# Mutating a helical minibinder against protein regulator of cytokinesis 1

The starting design was an 89-residue, three-helix minibinder, modelled against a largely helical segment of protein regulator of cytokinesis 1 from Sciurus carolinensis.

Target: MKKVIEAIRVELARYWNQCFYSQEQRQVFAPYYAEDYTENLLQLHDAEIVWLRNYYEVHKELFEGVQKWEESWRLFLEFERKASDPSRFTNQGGNLLKEEKQ

Starting design: DEDEEEEELIEEIRKKFLERMKALEKEIDKRIEKLSVEDLKFLKLIFKVLDSRLYKAAKDVKSGDPSLYYKMEERVIEKLEKVKKEKEQ

Computed backbone of the complex, before any changes:
Amino acid sequence: MKKVIEAIRVELARYWNQCFYSQEQRQVFAPYYAEDYTENLLQLHDAEIVWLRNYYEVHKELFEGVQKWEESWRLFLEFERKASDPSRFTNQGGNLLKEEKQ
Amino acid sequence: DEDEEEEELIEEIRKKFLERMKALEKEIDKRIEKLSVEDLKFLKLIFKVLDSRLYKAAKDVKSGDPSLYYKMEERVIEKLEKVKKEKEQ
């Protein structure tokens, strides 16, 4: 039972990642931290996964849009950081242009 | 002159990034408009954490517009306020 619950905890964390859960929000699910490896504990984890999977599917286009939005912001911020870097004014400053082509 | 050409290219790239981000935000706004109050309340918490992560990433960047970094939670709050006003009327 313990190895099965450890595996489902890895899977649960993957769904939490898809929905952008913070560590604080993950801590609300107390069964994740329980050490009584029972079939009931497994069922609690399975129910949380089913809920997260369904919630993600209901709002899939929103979550995918947010993921693209966050990625675009990260790339923009990295671009801005490099653009403000004094070392980019060398004759070898082509790295900034490579990042745009994505 | 190489520096002026590079600065013009940098500004063109910056504009392209901002246009892409604006388009993504418009699509997200369309989805937010369709959310229930319960969904909005749930996602507000998630988006607050997401915006905080982007702020931390942005604080060392001196050329950015701060309003571009904190949009997701604000859009959810705006929708919640709109729904609240509709209930009052």

Binder helix 1 ran along the target from L62 to E100, laying I10, F17, M21, L24 and I28 against a surface that included target W69, W73, F76 and F79. Helix 2 reached the target loop at F20 to S22 and covered the tryptophans with L50 and L54, while helix 3 contributed Y69 and M72. Salt bridges to target E61, E70, E80 and R88 accompanied this packing.

All structures and binding outcomes here are computed predictions, with no measured affinities behind them.

## Trial 1: K16->S + I46->V + A57->T

K16->S + I46->V + A57->T gave a poorer predicted binder. Position 16 made no lasting contact either way, and the shorter V46 still met target F20. T57 leaned on target L77 but lacked alanine's backbone hydrogen bond to target R81. No single mutation could be blamed.

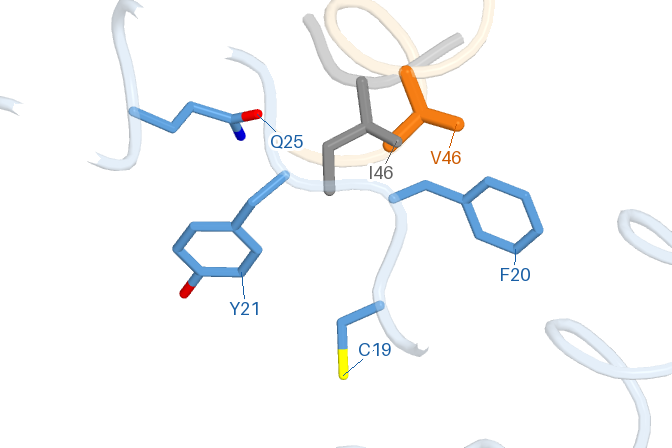
I46->V near target F20, Y21 and Q25, with the old side chain gray, the new one orange and target residues blue. In every panel, a dashed line is a polar contact in that particular model; the description keeps to bonds found in a majority of the models.

## Trial 2: R20->K + F47->K + L54->R

With R20->K + F47->K + L54->R, predicted binding was greatly reduced, and the binder could not be placed reliably. R20 and F47 had only grazed the target, whereas L54 had rested on target W69 and W73. Burying new charges may have been costly, though the mutations were not separated.

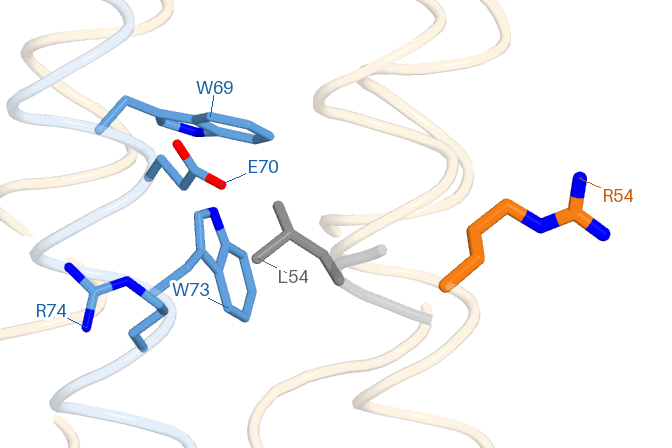
L54->R, overlaid on the earlier design's pose, beside target W69, E70, W73 and R74.

## Trial 3: R20->Y

R20->Y was predicted to bind far worse, leaving no trustworthy model of the complex. The arginine had merely brushed target S72, so its contacts did not explain so large a loss.

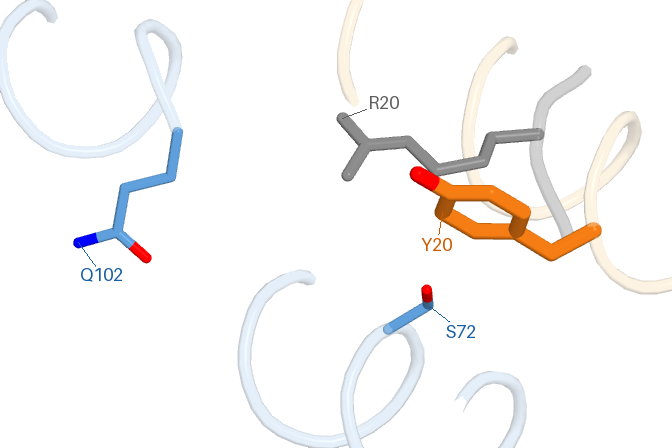
R20->Y, overlaid on the earlier design's pose, with target S72 and Q102.

## Trial 4: Y69->I

Y69->I left predicted binding essentially unchanged and was not kept. Isoleucine held on to target W73 but no longer reached target L77, and binder A57 lost its hydrogen bond to target R81. The aromatic ring appeared dispensable.

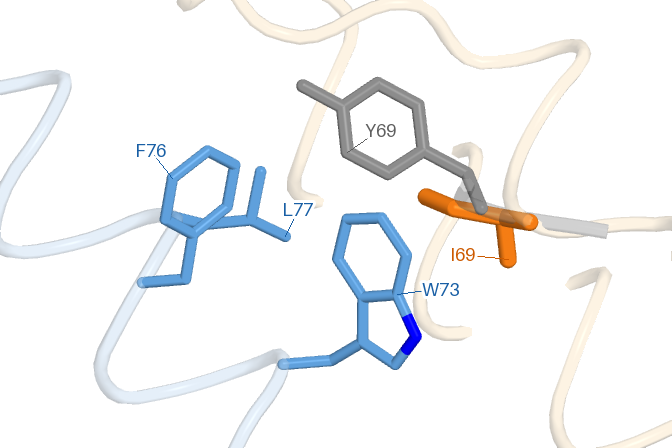
Y69->I beside target W73, F76 and L77.

## Trial 5: I13->V + M21->F + Y69->I

I13->V + M21->F + Y69->I was a better predicted binder and became the best design so far. V13 retained target F79 and E100, F21 took over methionine's contacts with target S72, W73 and F76, and I69 kept only target W73. Binder R14 and L18 slipped off target F76.

A phenyl ring may suit the aromatic surroundings of position 21. However, the neutral result for Y69->I alone could not distinguish the other mutations or exclude a joint effect.

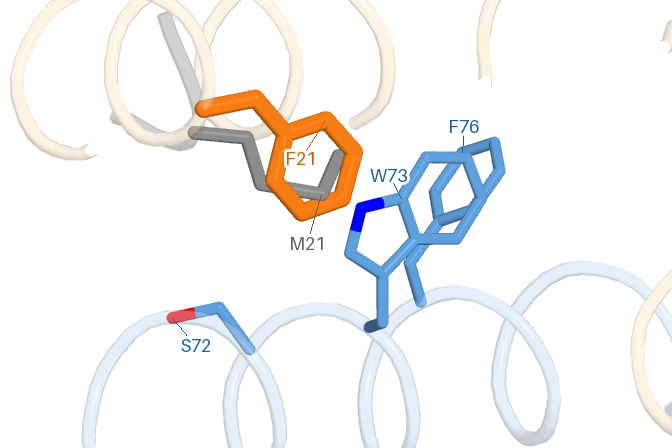
M21->F with target S72, W73 and F76.

## Trial 6: D65->A

D65->A was expected to enhance affinity and was carried forward. Aspartate had found no stable partner, but alanine settled against target F76 and E80. Binder P66 reached target L77, and A57 regained its bond to target R81. Removing a negative charge near target E80 plausibly let the start of helix 3 approach.

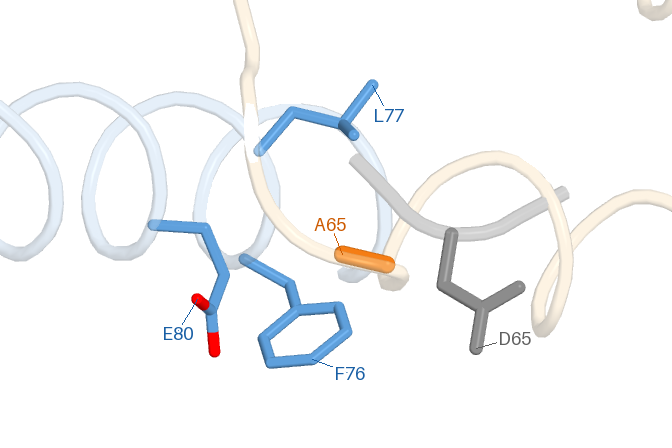
D65->A near target F76, L77 and E80, with the old binder overlaid on the new pose.

## Trial 7: E73->M

E73->M was inferior by the score to the best design so far. Glutamate had touched target W69 and hydrogen-bonded to it, whereas methionine lay against target W73. Binder F47 and V76 gained contact with target W69, but D39 lost its hydrogen bond to target Y55. The extra packing apparently did not repay the polar losses.

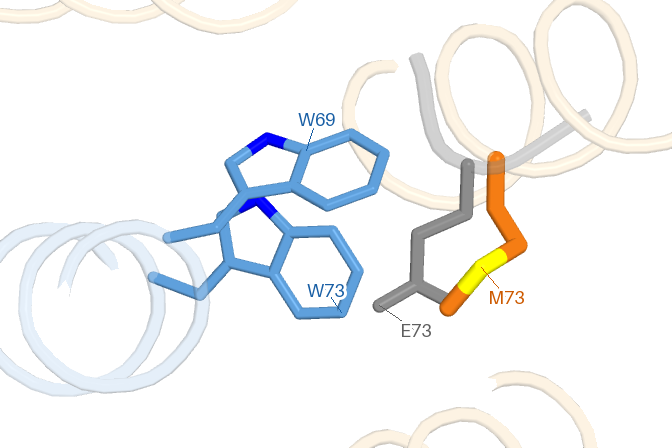
E73->M beside target W69 and W73.

## Trial 8: I10->L + F42->Q + L43->S

I10->L + F42->Q + L43->S produced a far poorer predicted binder with no dependable placement. I10 had contacted target F79 and A83, F42 had nestled among target Y21, Q25, Y55 and F63, and L43 had covered target L62. Polar replacements probably undermined this largely hydrophobic patch, although I10->L may have contributed.

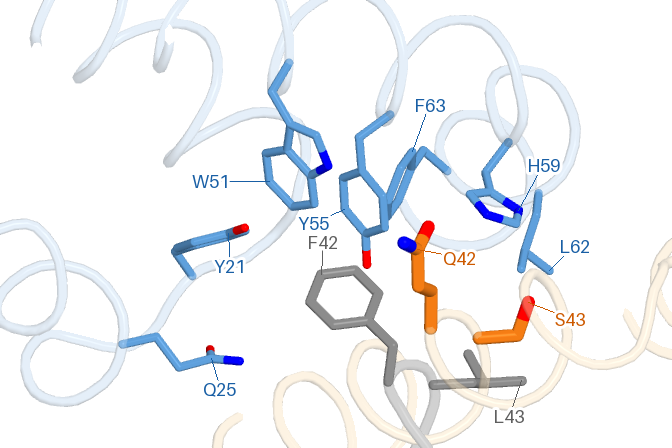
F42->Q + L43->S among target Y21, Q25, Y55, L62 and F63.

## Trial 9: V49->R

Predicted binding was improved by V49->R, which joined the best design so far. Arginine preserved valine's contact with target S22 and added a hydrogen bond to the backbone of target F20. Loops often leave carbonyls exposed, and a long hydrogen-bond donor seemed well suited to reaching one. Elsewhere, binder E25 recovered its hydrogen bond to target W69.

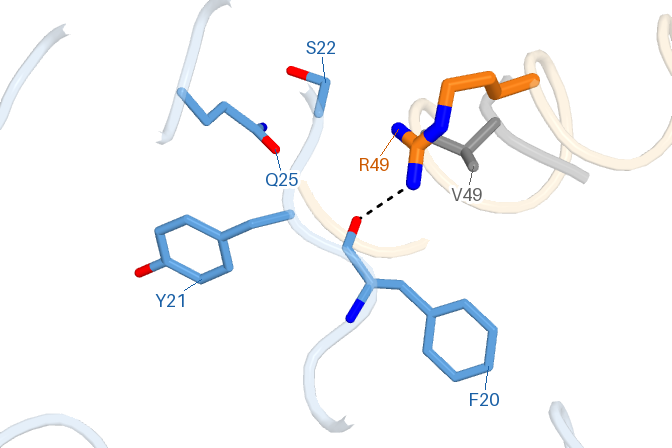
V49->R beside target F20, Y21, S22 and Q25.

## Trial 10: E73->H

E73->H was expected to reduce affinity sharply. In this background E73 had no persistent contact, and histidine only skimmed target W69. Binder E25 lost its hydrogen bond to that tryptophan, while R14 and I28 came away from target F76 and G65, respectively. The damage may therefore have been indirect, through the seating of helix 1.

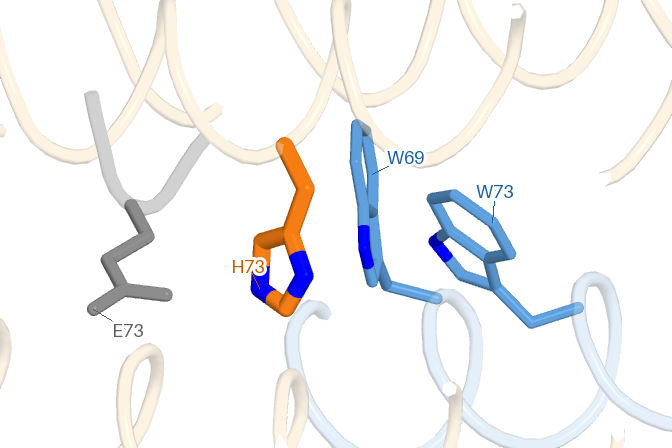
E73->H near target W69 and W73, with the old binder overlaid on the new pose.

## Trial 11: L54->M

The L54->M variant was predicted to bind much worse. Methionine stayed on target W69 and W73 but exchanged target L77 for E70. Farther along helix 2, D39 lost its bond to target Y55, and F42 parted from target Q25 and F63. Leucine's branched shape seemed to matter beyond its hydrophobicity.

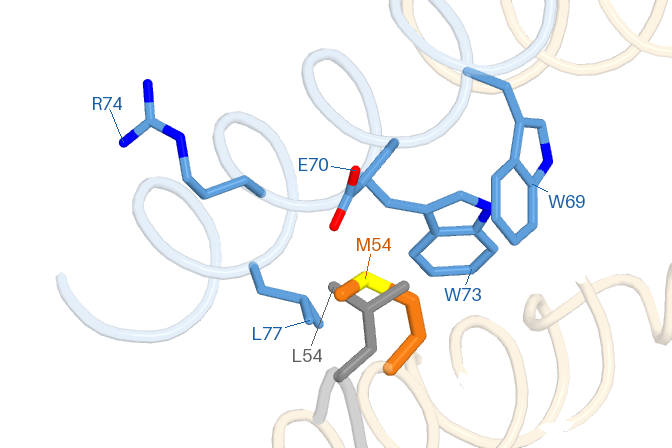
L54->M among target W69, E70, W73 and L77.

## Trial 12: A57->E

A57->E was far inferior by the score. Its backbone hydrogen bond to target R81 survived, but binder R53 ended up near the similarly charged target R74, and D39 and F42 lost their holds on target Y55 and F63, respectively. A larger side chain may have displaced helix 2, which would also fit the earlier result with threonine.

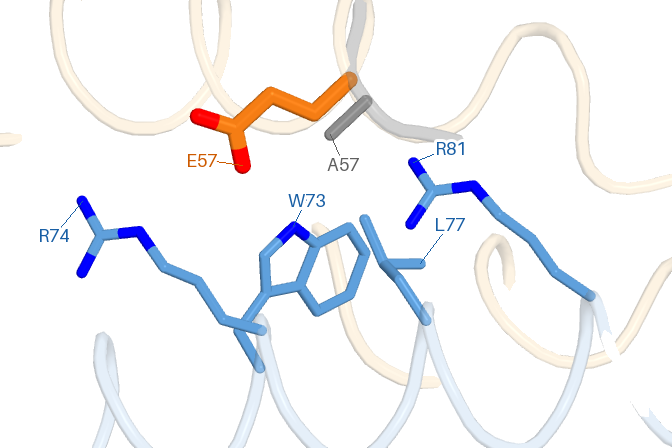
A57->E with target W73, R74, L77 and R81.

## Trial 13: R31->M

With R31->M, predicted binding was reduced. Methionine reproduced arginine's packing against target E61 and L62 but could not form the salt bridge to that glutamate. Nearby, binder I28 lost target G65 and V66. The charge probably helped secure this end of helix 1.

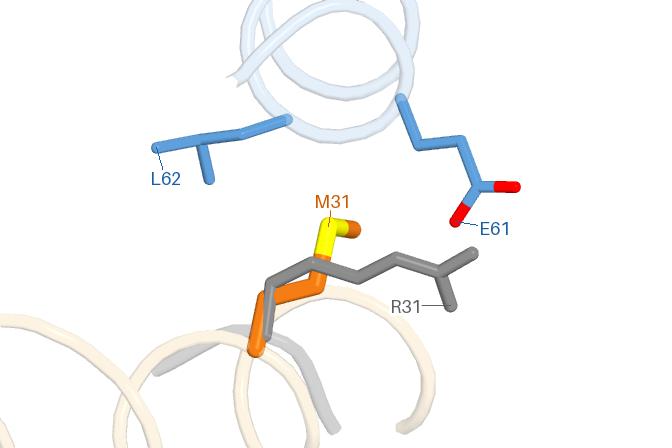
R31->M beside target E61 and L62.

## Trial 14: L43->N

L43->N made a much poorer predicted binder, whose position on the target was uncertain. Leucine had rested on target L62, a nonpolar partner that offers an amide little. Together with the earlier serine variant, this suggested that position 43 needed a hydrophobic side chain.

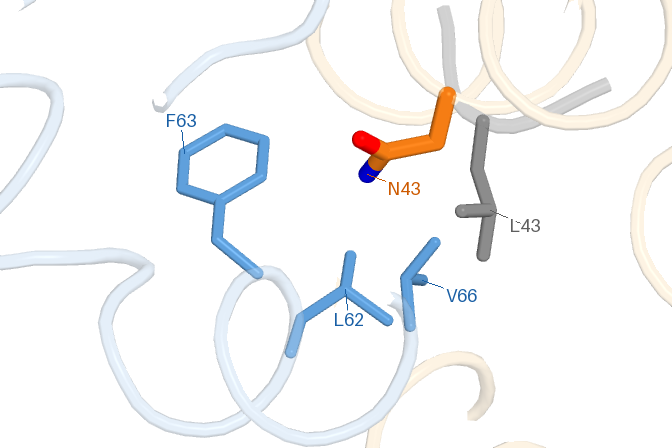
L43->N near target L62, F63 and V66.

## Trial 15: A57->E + M72->L + V76->I

A57->E + M72->L + V76->I was predicted to bind worse. E57 kept the backbone bond to target R81, position 72 switched from target W69 to V66, and position 76 had no sustained contact before or after. Binder D39 again lost target Y55. The setback was smaller than for A57->E alone, so the helix 3 mutations may have partly compensated.

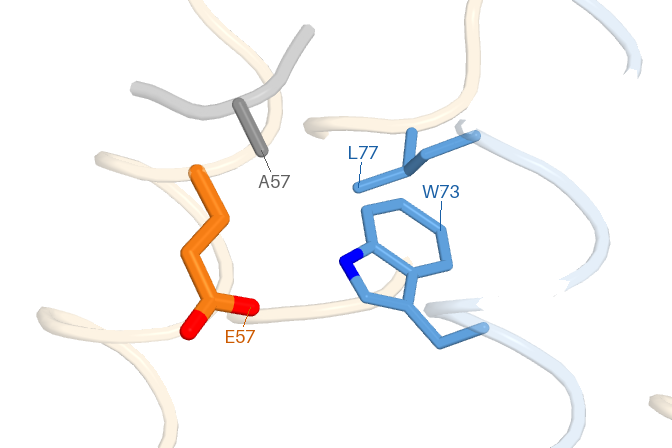
A57->E beside target W73 and L77.

## Trial 16: R31->M + R49->K + I69->Y

R31->M + R49->K + I69->Y was expected to reduce affinity greatly. M31 again lacked the salt bridge to target E61. K49 scarcely reached target F20, giving up arginine's hydrogen bond there and its contact with target S22. Y69 touched target W69 as well as W73. The lost polar interactions were plausible causes, but lysine's share was not isolated.

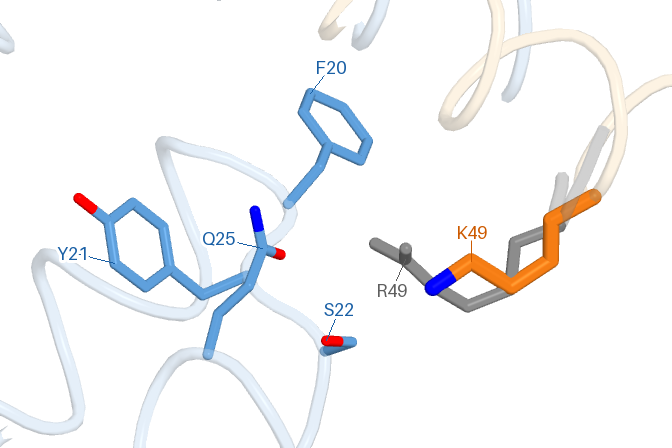
R49->K near target F20, Y21, S22 and Q25.

## The resulting design and what the target favors

The best design overall carried I13->V + M21->F + V49->R + D65->A + Y69->I. It was predicted to bind far better than the start, and its interface was modelled with confidence.

Final design: DEDEEEEELIEEVRKKFLERFKALEKEIDKRIEKLSVEDLKFLKLIFKRLDSRLYKAAKDVKSGAPSLIYKMEERVIEKLEKVKKEKEQ

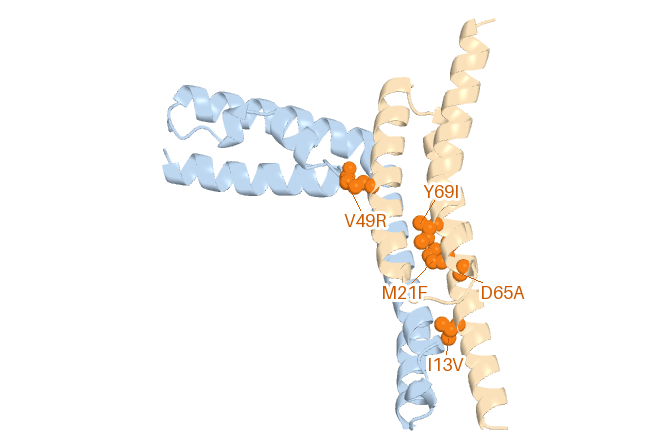
The whole final complex, with the target pale blue, the binder pale orange and side chains that differ from the start as orange spheres.

The predictions favor a hydrophobic face over target W69, W73, F76 and F79, supplied by binder F17, F21, L24, I28, L50, L54 and M72, although several of these were never varied. Position 54 prefers leucine even to methionine, while 69 accepts isoleucine or tyrosine. Around target Y55, L62 and F63, they favor a nonpolar residue at binder position 43 and probably an aromatic one at 42.

At the edges, the predictions favor arginine at binder position 31 to pair with target E61, arginine at 49 to reach the backbone of target F20, and small, uncharged alanines at 57 and 65. They argue against polar or charged replacements in the hydrophobic face and against acidic side chains at 57 or 65. They also favor keeping binder R20 and E73, where the replacements tried reduced predicted binding even when the original residue made little direct contact.